Side-chain changes in a minibinder against a Clostridiaceae acetyltransferase

A binder at this site has to reconcile two kinds of chemistry. Tyrosines and aliphatic side chains offer surfaces to be covered, but glutamates and arginines lie among them, and charged groups are costly to bury without a partner. The target is an acetyltransferase of the GNAT family from Clostridiaceae, possibly one domain of a larger protein. All structures and binding effects described here come from computation, with nothing measured.

Target sequence: MRTVIYRQLRESEQAEASRQLTASYRAAYRGLMDEAYLTSLQEDHWVEILQASMERGDICLVAADGDTIVGAAVCGRSEGRGDQDCAELYAIYLLPEYTEHGAGHGLYCEIEARMRAQGFRSCVLEVLSSNARAIRFYEAHGFEKICSFMVEENGMNLSCDLMQKAQLQLISPKSV

Starting binder sequence: MASYVYLIMIAYEYAFIYRDLLSLSDDFVRRFARFLKRDYGLDDDEAEEVVAMVESMLERQQRRFLLN

Co-folded model of the target and the binder:
Amino acid sequence: MRTVIYRQLRESEQAEASRQLTASYRAAYRGLMDEAYLTSLQEDHWVEILQASMERGDICLVAADGDTIVGAAVCGRSEGRGDQDCAELYAIYLLPEYTEHGAGHGLYCEIEARMRAQGFRSCVLEVLSSNARAIRFYEAHGFEKICSFMVEENGMNLSCDLMQKAQLQLISPKSV
Amino acid sequence: MASYVYLIMIAYEYAFIYRDLLSLSDDFVRRFARFLKRDYGLDDDEAEEVVAMVESMLERQQRRFLLN
Repeated sequence: MRTVIYRQLRESEQAEASRQLTASYRAAYRGLMDEAYLTSLQEDHWVEILQASMERGDICLVAADGDTIVGAAVCGRSEGRGDQDCAELYAIYLLPEYTEHGAGHGLYCEIEARMRAQGFRSCVLEVLSSNARAIRFYEAHGFEKICSFMVEENGMNLSCDLMQKAQLQLISPKSV
Repeated sequence: MASYVYLIMIAYEYAFIYRDLLSLSDDFVRRFARFLKRDYGLDDDEAEEVVAMVESMLERQQRRFLLN
């Protein structure tokens, strides 16, 4: 099993993280989105998005195998929902060769721990309804589907699920 | 009072309908809130919450990480 560490993304690493995100995104959505769209994504596609997230104070983590970024996760406060204690997981991706060795679980557990440390009590995420593998991953981590909705991306009308983990904080031993 | 799930489903529907707008003008927001109260039976707080959700959803389209 490879030793993967989880830590905050550094500003100097945004280009590397963007290359990893582009590769992971293409692999995750092959067969689920237009191939022309996936091929058109530039390796620097995510740089401005990551910079904006860091400026907002979002939690931006990487999974690193030695000096190589092999995964990334981003979360922040869920905006426009009225609940100040709700986080939103905006992204969690790993390179394909790392998805089978527990690195996805490790990255999720680390970002969840960061969400808990900031006082978030619940977490939501949006996932493509056809992404069965991702949905199973989120269900295994305590998320449940709340509803489905439509979005448009690059001329595609896509069905998505809103999923929620309603309880991030640890249960007190006295309540057992 | 309407459930949170009901409000967010309304917000998602209108975020999709309004997806081509960059932002909602103050006048549009007032008319939209009135429509929500009239046609969905929402109170002032519920209508304001749906409007805020739609505005957030439209802004997120401009800076999202693409869907997970």

The 68-residue binder initially meets the target through its first and third helices, a loop following the first, and its C-terminal tail. Each step alters the working design, the best found up to that point. Changes always refer to binder residues, and the partners they touch belong to the target.

The first step combines p.Phe16Leu and p.Ala52Leu. Phe16, in the first helix, lies against target Met150 and Val151, while Ala52, in the third, has no lasting partner. By the model, the variant is less likely to bind, and it is set aside. It has no dependable placement on the target. Leucine may cover this strand less well than a ring, although added bulk at position 52 could also be responsible.

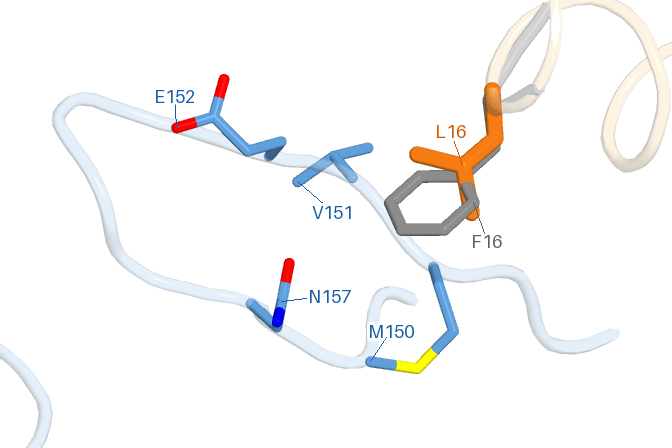
The p.Phe16Leu change near target Met150 and Val151, with the old side chain gray, the new one orange and target residues blue. In every panel, a dashed line is a polar contact in that particular model; the text counts only contacts that most of the models share.

Step two introduces p.Tyr12Glu, p.Arg19Glu and p.Met53Leu. Tyr12, in the first helix, hydrogen-bonds to target Arg81 and Glu126 and rests on Cys147, Phe149 and Leu162. The loop residue Arg19 forms a salt bridge with Glu152, and Met53 in the third helix touches Gly80. Binding becomes far less likely in the model, and no convincing complex emerges. Both new carboxylates would face target glutamates, suggesting repulsion on top of the lost aromatic packing.

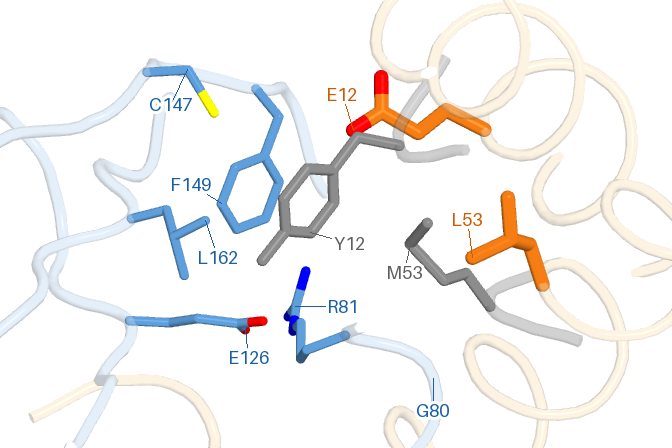
The p.Tyr12Glu and p.Met53Leu changes with target Gly80, Arg81, Glu126 and Phe149.

In step three, p.Met9Glu replaces a first-helix contact with target Cys147, and p.Ser56Ala removes a third-helix hydroxyl bonded to the backbone of Glu79. The model finds this pair more likely to bind, and both enter the working design. Glu9 still touches Cys147, Ala56 leans on Glu79, and binder Phe16 now reaches Glu152. Alanine may steady the helix, but these modest differences do not show which change helps.

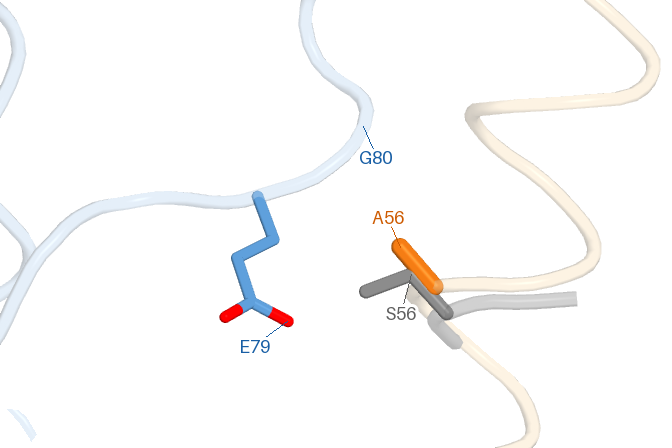
The p.Ser56Ala change beside target Glu79 and Gly80.

Step four applies p.Arg60Asn and p.Arg64Glu. From the third helix, Arg60 pairs with target Glu88 and Glu126 despite the nearby positive Arg81, while Arg64 in the tail pairs with Glu153. The result is much less likely to bind, by the model, and is discarded. Its position on the target is uncertain. Removing both positive charges and adding a negative one probably suits this acidic surface poorly.

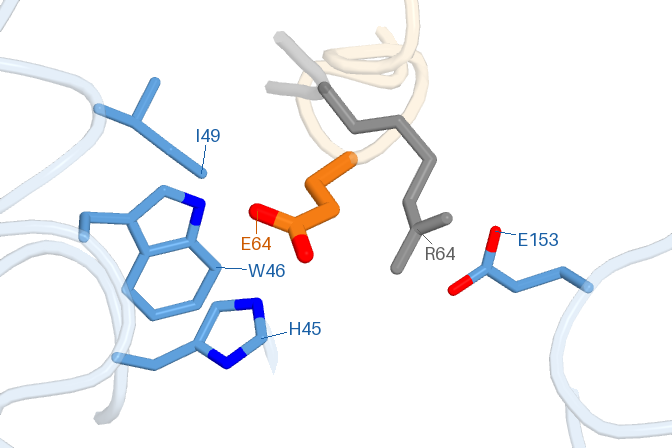
The p.Arg64Glu variant laid onto the earlier design's pose, near target His45, Trp46, Ile49 and Glu153.

Step five makes p.Tyr4Trp, p.Phe16Trp and p.Phe65Leu. Tyr4, early in the first helix, packs against target Arg81 and bonds to its backbone; Phe16 covers Met150 through Glu152; and Phe65 in the tail sits among Trp46, Ile49, Leu50, Val74, Tyr90 and Ala91. The modelled likelihood of binding falls. Trp4 shifts to Ile146, Leu162 and Gln164, and Trp16 adds Asn157, but Leu65 holds no steady contact. Binder Arg19 and Arg63 also lose packing. The vacated hydrophobic pocket is a plausible cause, though the tryptophans may contribute.

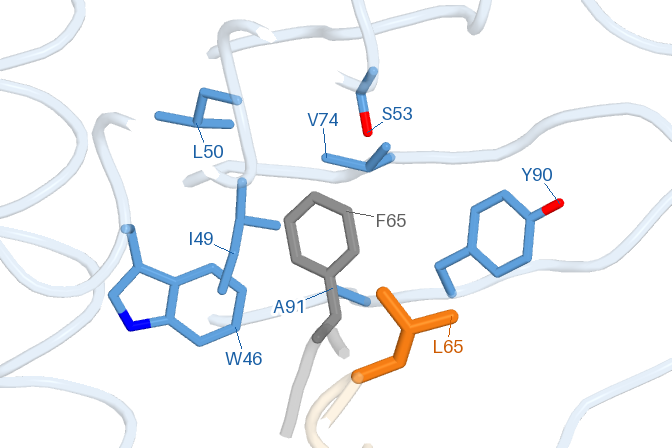
The p.Phe65Leu change among target Trp46, Ile49, Val74 and Tyr90.

The sixth step pairs p.Tyr12Arg, at the tyrosine bridging target Arg81 and Glu126, with p.Leu66Asn, at a tail residue touching Tyr25. This variant is far less likely to bind, according to the model, which cannot place it reliably. Arginine might complement Glu126, but it would also approach Arg81 and is probably a poor substitute for a ring on Phe149 and Leu162.

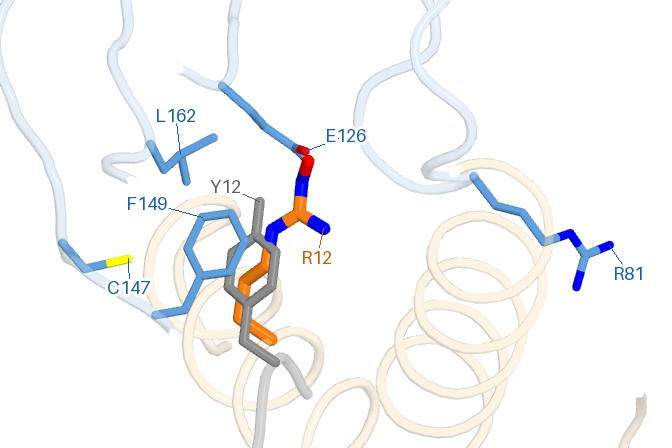
The p.Tyr12Arg change with target Arg81, Glu126, Phe149 and Leu162.

Step seven comprises p.Glu49Gln, p.Arg63Gln and p.Phe65Asn. In the third helix, Glu49 only grazes target Arg81 and Gly82, and Arg63 lies against the like-charged Arg56; Phe65 occupies its hydrophobic pocket. The model rates binding less likely, so the working design stands. Neither glutamine finds a lasting partner, binder Ala56 leaves Glu79, and Asn65 hydrogen-bonds to His45 instead of filling the pocket. That polar contact seems inadequate compensation for the ring.

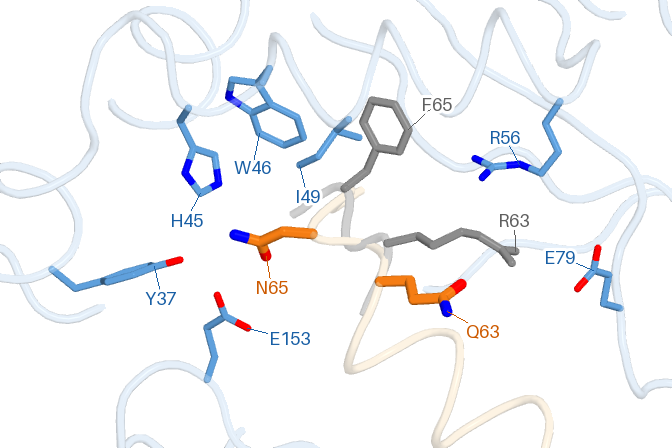
The p.Phe65Asn and p.Arg63Gln changes near target His45, Trp46, Ile49 and Arg56.

In step eight, p.Tyr12Ile alters the residue bonded to target Arg81 and Glu126, and p.Leu67Tyr alters a tail residue whose backbone bonds to Tyr29 and Tyr93. The predicted chance of binding drops steeply, leaving no trustworthy arrangement to inspect. Isoleucine is hydrophobic but cannot reproduce the tyrosine's hydrogen bonds, and a large ring at position 67 may crowd the tail. Either could account for the loss.

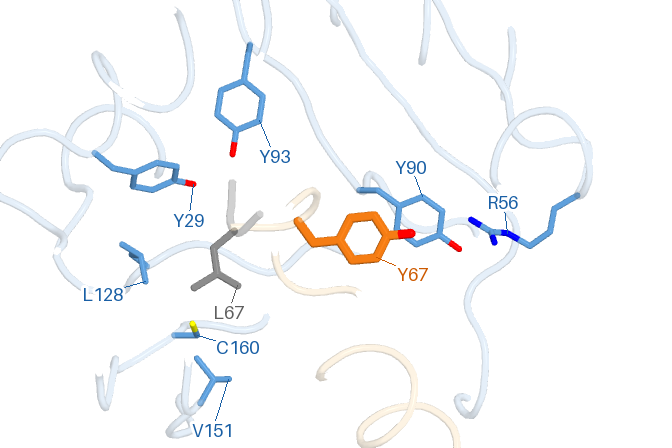
The p.Leu67Tyr change with target Tyr29, Tyr93, Leu128 and Val151.

Step nine brings together p.Met57Phe and p.Gln61Arg, at third-helix positions without steady partners, and p.Arg64Gly, which gives up the salt bridge to target Glu153. By the model, the combination is more likely to bind, and it becomes the working design. Phe57 packs against Arg81, Arg61 pairs with Glu126, and the Gly64 backbone bonds to His45. Binder Arg60 and Arg63 also engage Tyr90, although Tyr4 releases Arg81. A ring against arginine and another countercharge for Glu126 plausibly outweigh the losses, and glycine may let the tail settle.

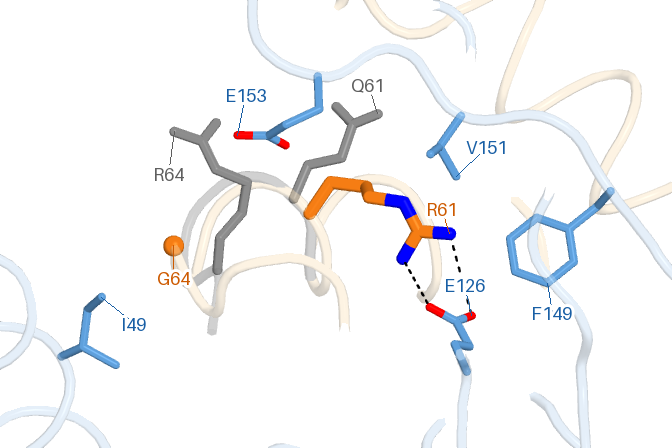
The p.Arg64Gly and p.Gln61Arg changes near target Ile49, Glu126 and Glu153.

The tenth step makes p.Leu66Val and p.Leu67Asn. Leu66 now touches target Tyr25, Leu41, His45 and Trp46, while Leu67 packs against Met33, Val151, Leu158 and Cys160 and bonds through its backbone to Tyr25 and Tyr93. The model sees about the same likelihood of binding, and neither change is kept. Val66 meets Glu153, and Asn67 touches Glu126 with its backbone bonded to Tyr29. The tail apparently can rearrange, trading contacts at little net cost.

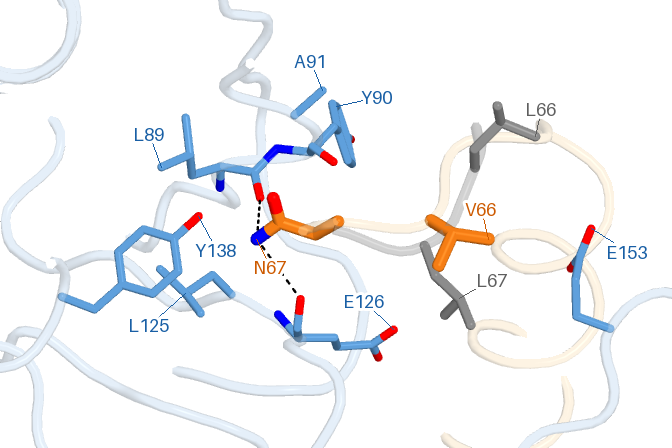
The p.Leu67Asn and p.Leu66Val changes, with the old binder laid onto the new pose, near target Tyr90, Glu126 and Glu153.

Step eleven joins p.Arg63Tyr to p.Leu67Pro. Arg63 hydrogen-bonds to target Tyr90 while pressing against Arg56, and Leu67 retains its contacts around Met33 and Val151. This variant is far more likely to bind, by the model, and both changes are carried forward. Tyr63 packs against Arg56 and Tyr90. Pro67 rests on Val127, Leu128 and Cys160, its backbone bonded to Tyr29 and Tyr93. Tyrosine probably relieves repulsion while preserving packing, and proline may hold the tail in a fitting shape, but their contributions cannot be separated.

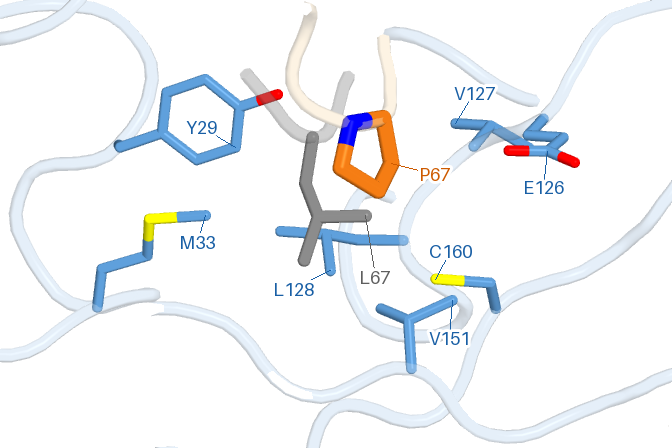
The p.Leu67Pro change among target Tyr29, Val127, Leu128 and Cys160.

In step twelve, p.Met1Gly and p.Glu49Arg alter the N-terminus and the third helix, where neither residue holds a steady target contact. Binding is about as likely as before in the model, and the working design stays. The replacements also remain clear of the target, which presumably explains why even a charge reversal matters little.

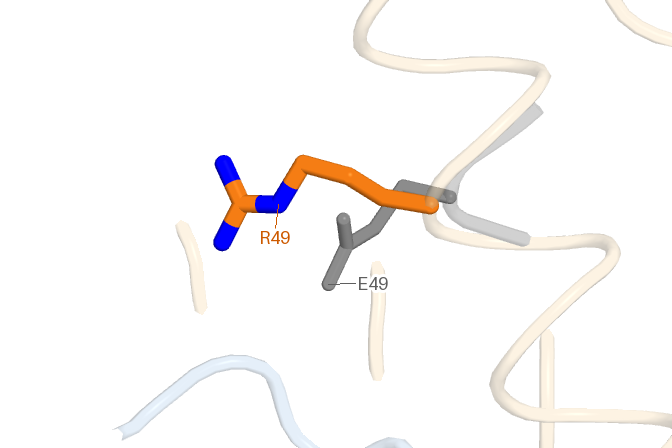
The p.Glu49Arg change, with no target residue near enough to draw.

Step thirteen consists of p.Tyr12Asn, p.Phe57Met and p.Pro67Ala. Tyr12 bonds to target Arg81 and Glu126 over the Phe149 surface, Phe57 covers Arg81, and Pro67 sits against Val127, Leu128 and Cys160. The model judges the variant much less likely to bind. Met57 still reaches Arg81, but Asn12 keeps only Phe149, and Ala67 loses Cys160 and the bond to Tyr93. Weakening the helix and tail contacts together probably explains the size of the decline.

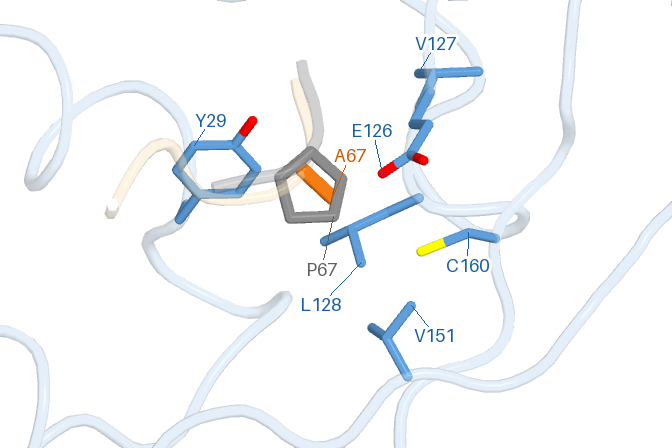
The p.Pro67Ala change with target Tyr29, Val127, Leu128 and Cys160.

The fourteenth step introduces p.Phe16Lys, p.Ala56Lys and p.Arg61Lys. The original residues respectively cover target Met150 through Glu152, touch Glu79 and pair with Glu126. Modelled binding becomes far less likely, with no credible complex. Although each position has a glutamate nearby, lysine may cover the strand poorly at 16, be too long at 56, or fail to match arginine's hydrogen-bonding geometry at 61.

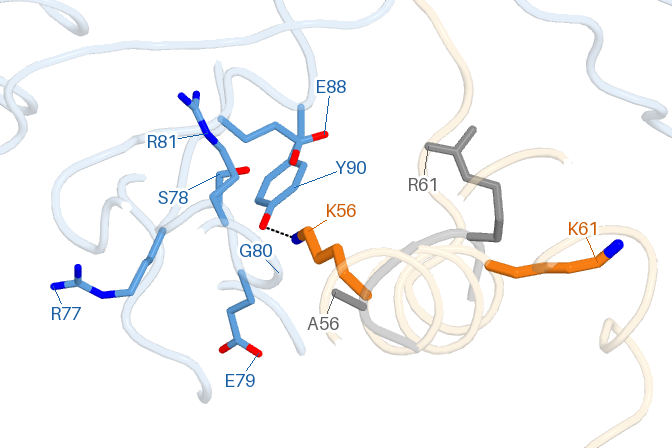
The p.Ala56Lys and p.Arg61Lys changes near target Glu79, Arg81 and Glu88.

Step fifteen combines p.Ser23Ala, in a loop, and p.Glu49Arg, both without steady partners, with p.Leu66Gly, where leucine now touches target Tyr25, Met33, Tyr37 and Glu153. The predicted likelihood of binding is essentially unchanged, and the variant is not adopted. Ala23 and Arg49 remain unengaged, Gly66 merely brushes Tyr90 and Glu153, and binder Asn68 gains Val127. The leucine thus seems less important than its contacts suggest.

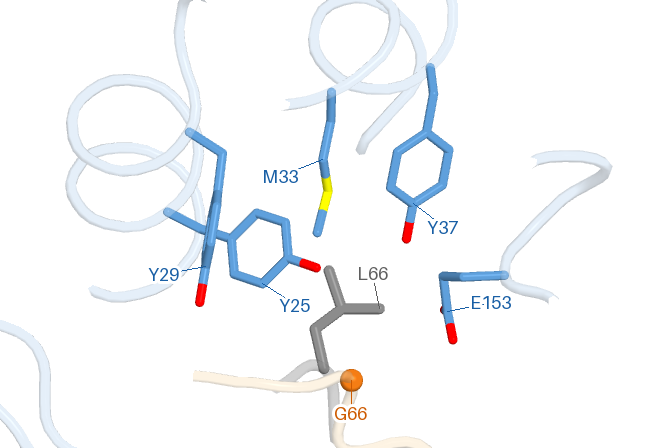
The p.Leu66Gly change near target Tyr25, Met33, Tyr37 and Glu153.

Step sixteen takes p.Ser23Ala and p.Glu49Arg alone, again replacing residues with no lasting contacts. By the model, binding is neither clearly more nor less likely, so the working design is retained. Neither replacement engages the target. Comparison with the previous step isolates p.Leu66Gly and indicates that it, too, is roughly neutral.

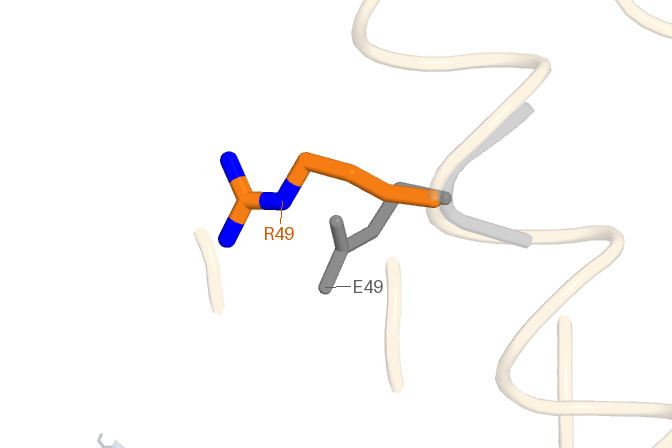
The p.Glu49Arg change, shown without target residues because none lies close enough.

Step seventeen makes p.Tyr4Arg, p.Asp26Pro and p.Ala52Arg. Tyr4 is again packed against target Arg81 and bonded to its backbone, whereas Asp26 in the second helix and Ala52 have no steady partners. The model finds the variant about equally likely to bind, and it goes no further. Arg4 bonds to the backbones of Gly80 and Gly82, apparently an even exchange, while Pro26 and Arg52 stay out of the interface.

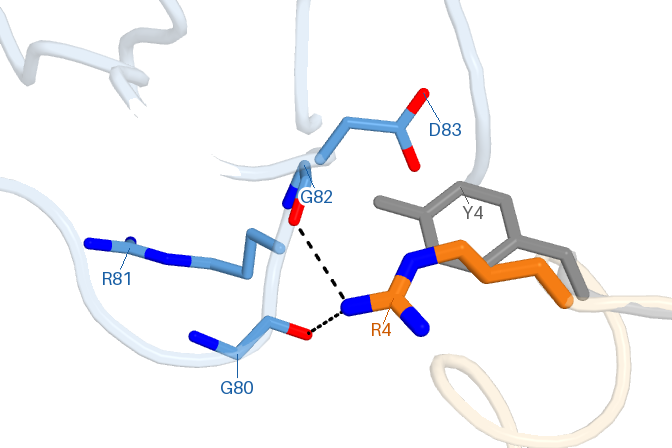
The p.Tyr4Arg change beside target Gly80, Arg81 and Gly82.

In step eighteen, p.Phe16Tyr and p.Arg19Gln alter the ring on target Met150 through Glu152 and the salt bridge to Glu152, while p.Leu66Tyr replaces the leucine beside Tyr25, Met33 and Tyr37. The variant is less likely to bind, by the model, and is dropped. Tyr16 keeps its packing and adds a hydrogen bond to Asn157, Gln19 bonds to the Glu152 backbone, and Tyr66 turns toward Glu126. The lost charge pair, or a bulky ring disturbing the tail, may outweigh the new bonds.

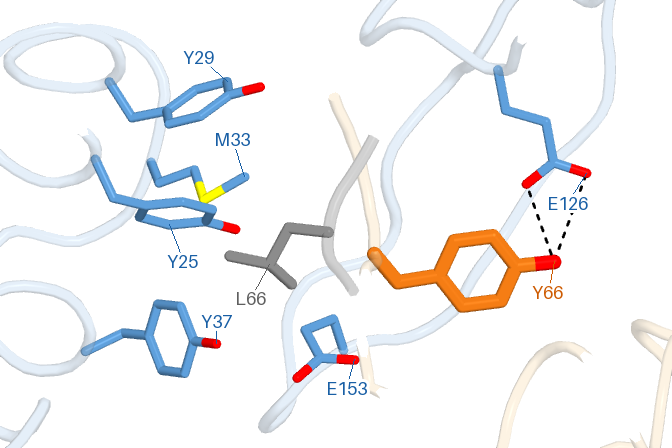
The p.Leu66Tyr change with target Tyr25, Met33, Tyr37 and Glu126.

The best design overall is the one from step eleven, carrying p.Met9Glu, p.Ser56Ala, p.Met57Phe, p.Gln61Arg, p.Arg63Tyr, p.Arg64Gly and p.Leu67Pro. By the model it is far more likely to bind than the starting design, and its interface is predicted with confidence.

Final binder sequence: MASYVYLIEIAYEYAFIYRDLLSLSDDFVRRFARFLKRDYGLDDDEAEEVVAMVEAFLERRQYGFLPN

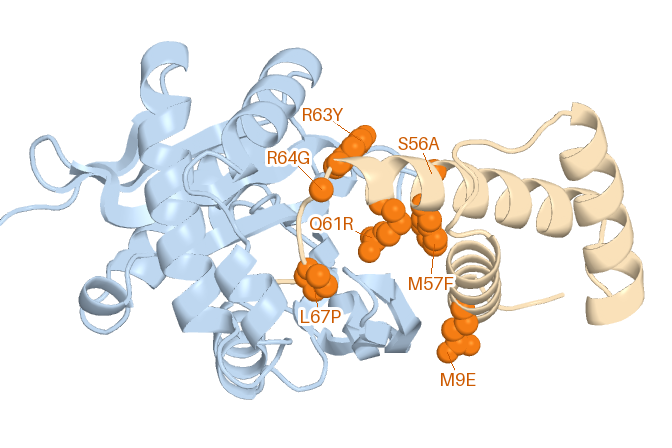
The whole final complex, with the target pale blue, the binder pale orange and side chains that differ from the start as orange spheres.

The predictions favor aromatic anchors supported by well-placed positive charge, though most evidence comes from grouped changes. In the binder's first helix, Tyr12 combines packing on target Phe149 and Leu162 with hydrogen bonds to Arg81 and Glu126, and every variant replacing it fares far worse. Phe16 on Met150 and Val151 is likewise best retained. Arginines at binder positions 19, 60 and 61 suit target Glu152, Glu88 and Glu126, while the target's Arg81 and Arg56 are well met by rings at binder positions 57 and 63. Position 56 does well with a small alanine. In the tail, the predictions favor a flexible Gly64, phenylalanine filling the pocket at 65, and a compact proline at 67 with its backbone bonded to target Tyr29 and Tyr93. Binder positions 1, 23, 26 and 49 appear tolerant, and 66 can lose its side chain. What the predictions discourage is shrinking the aromatic anchors, removing the arginines at 19, 60 and 61, or placing like charges against the target's charged residues.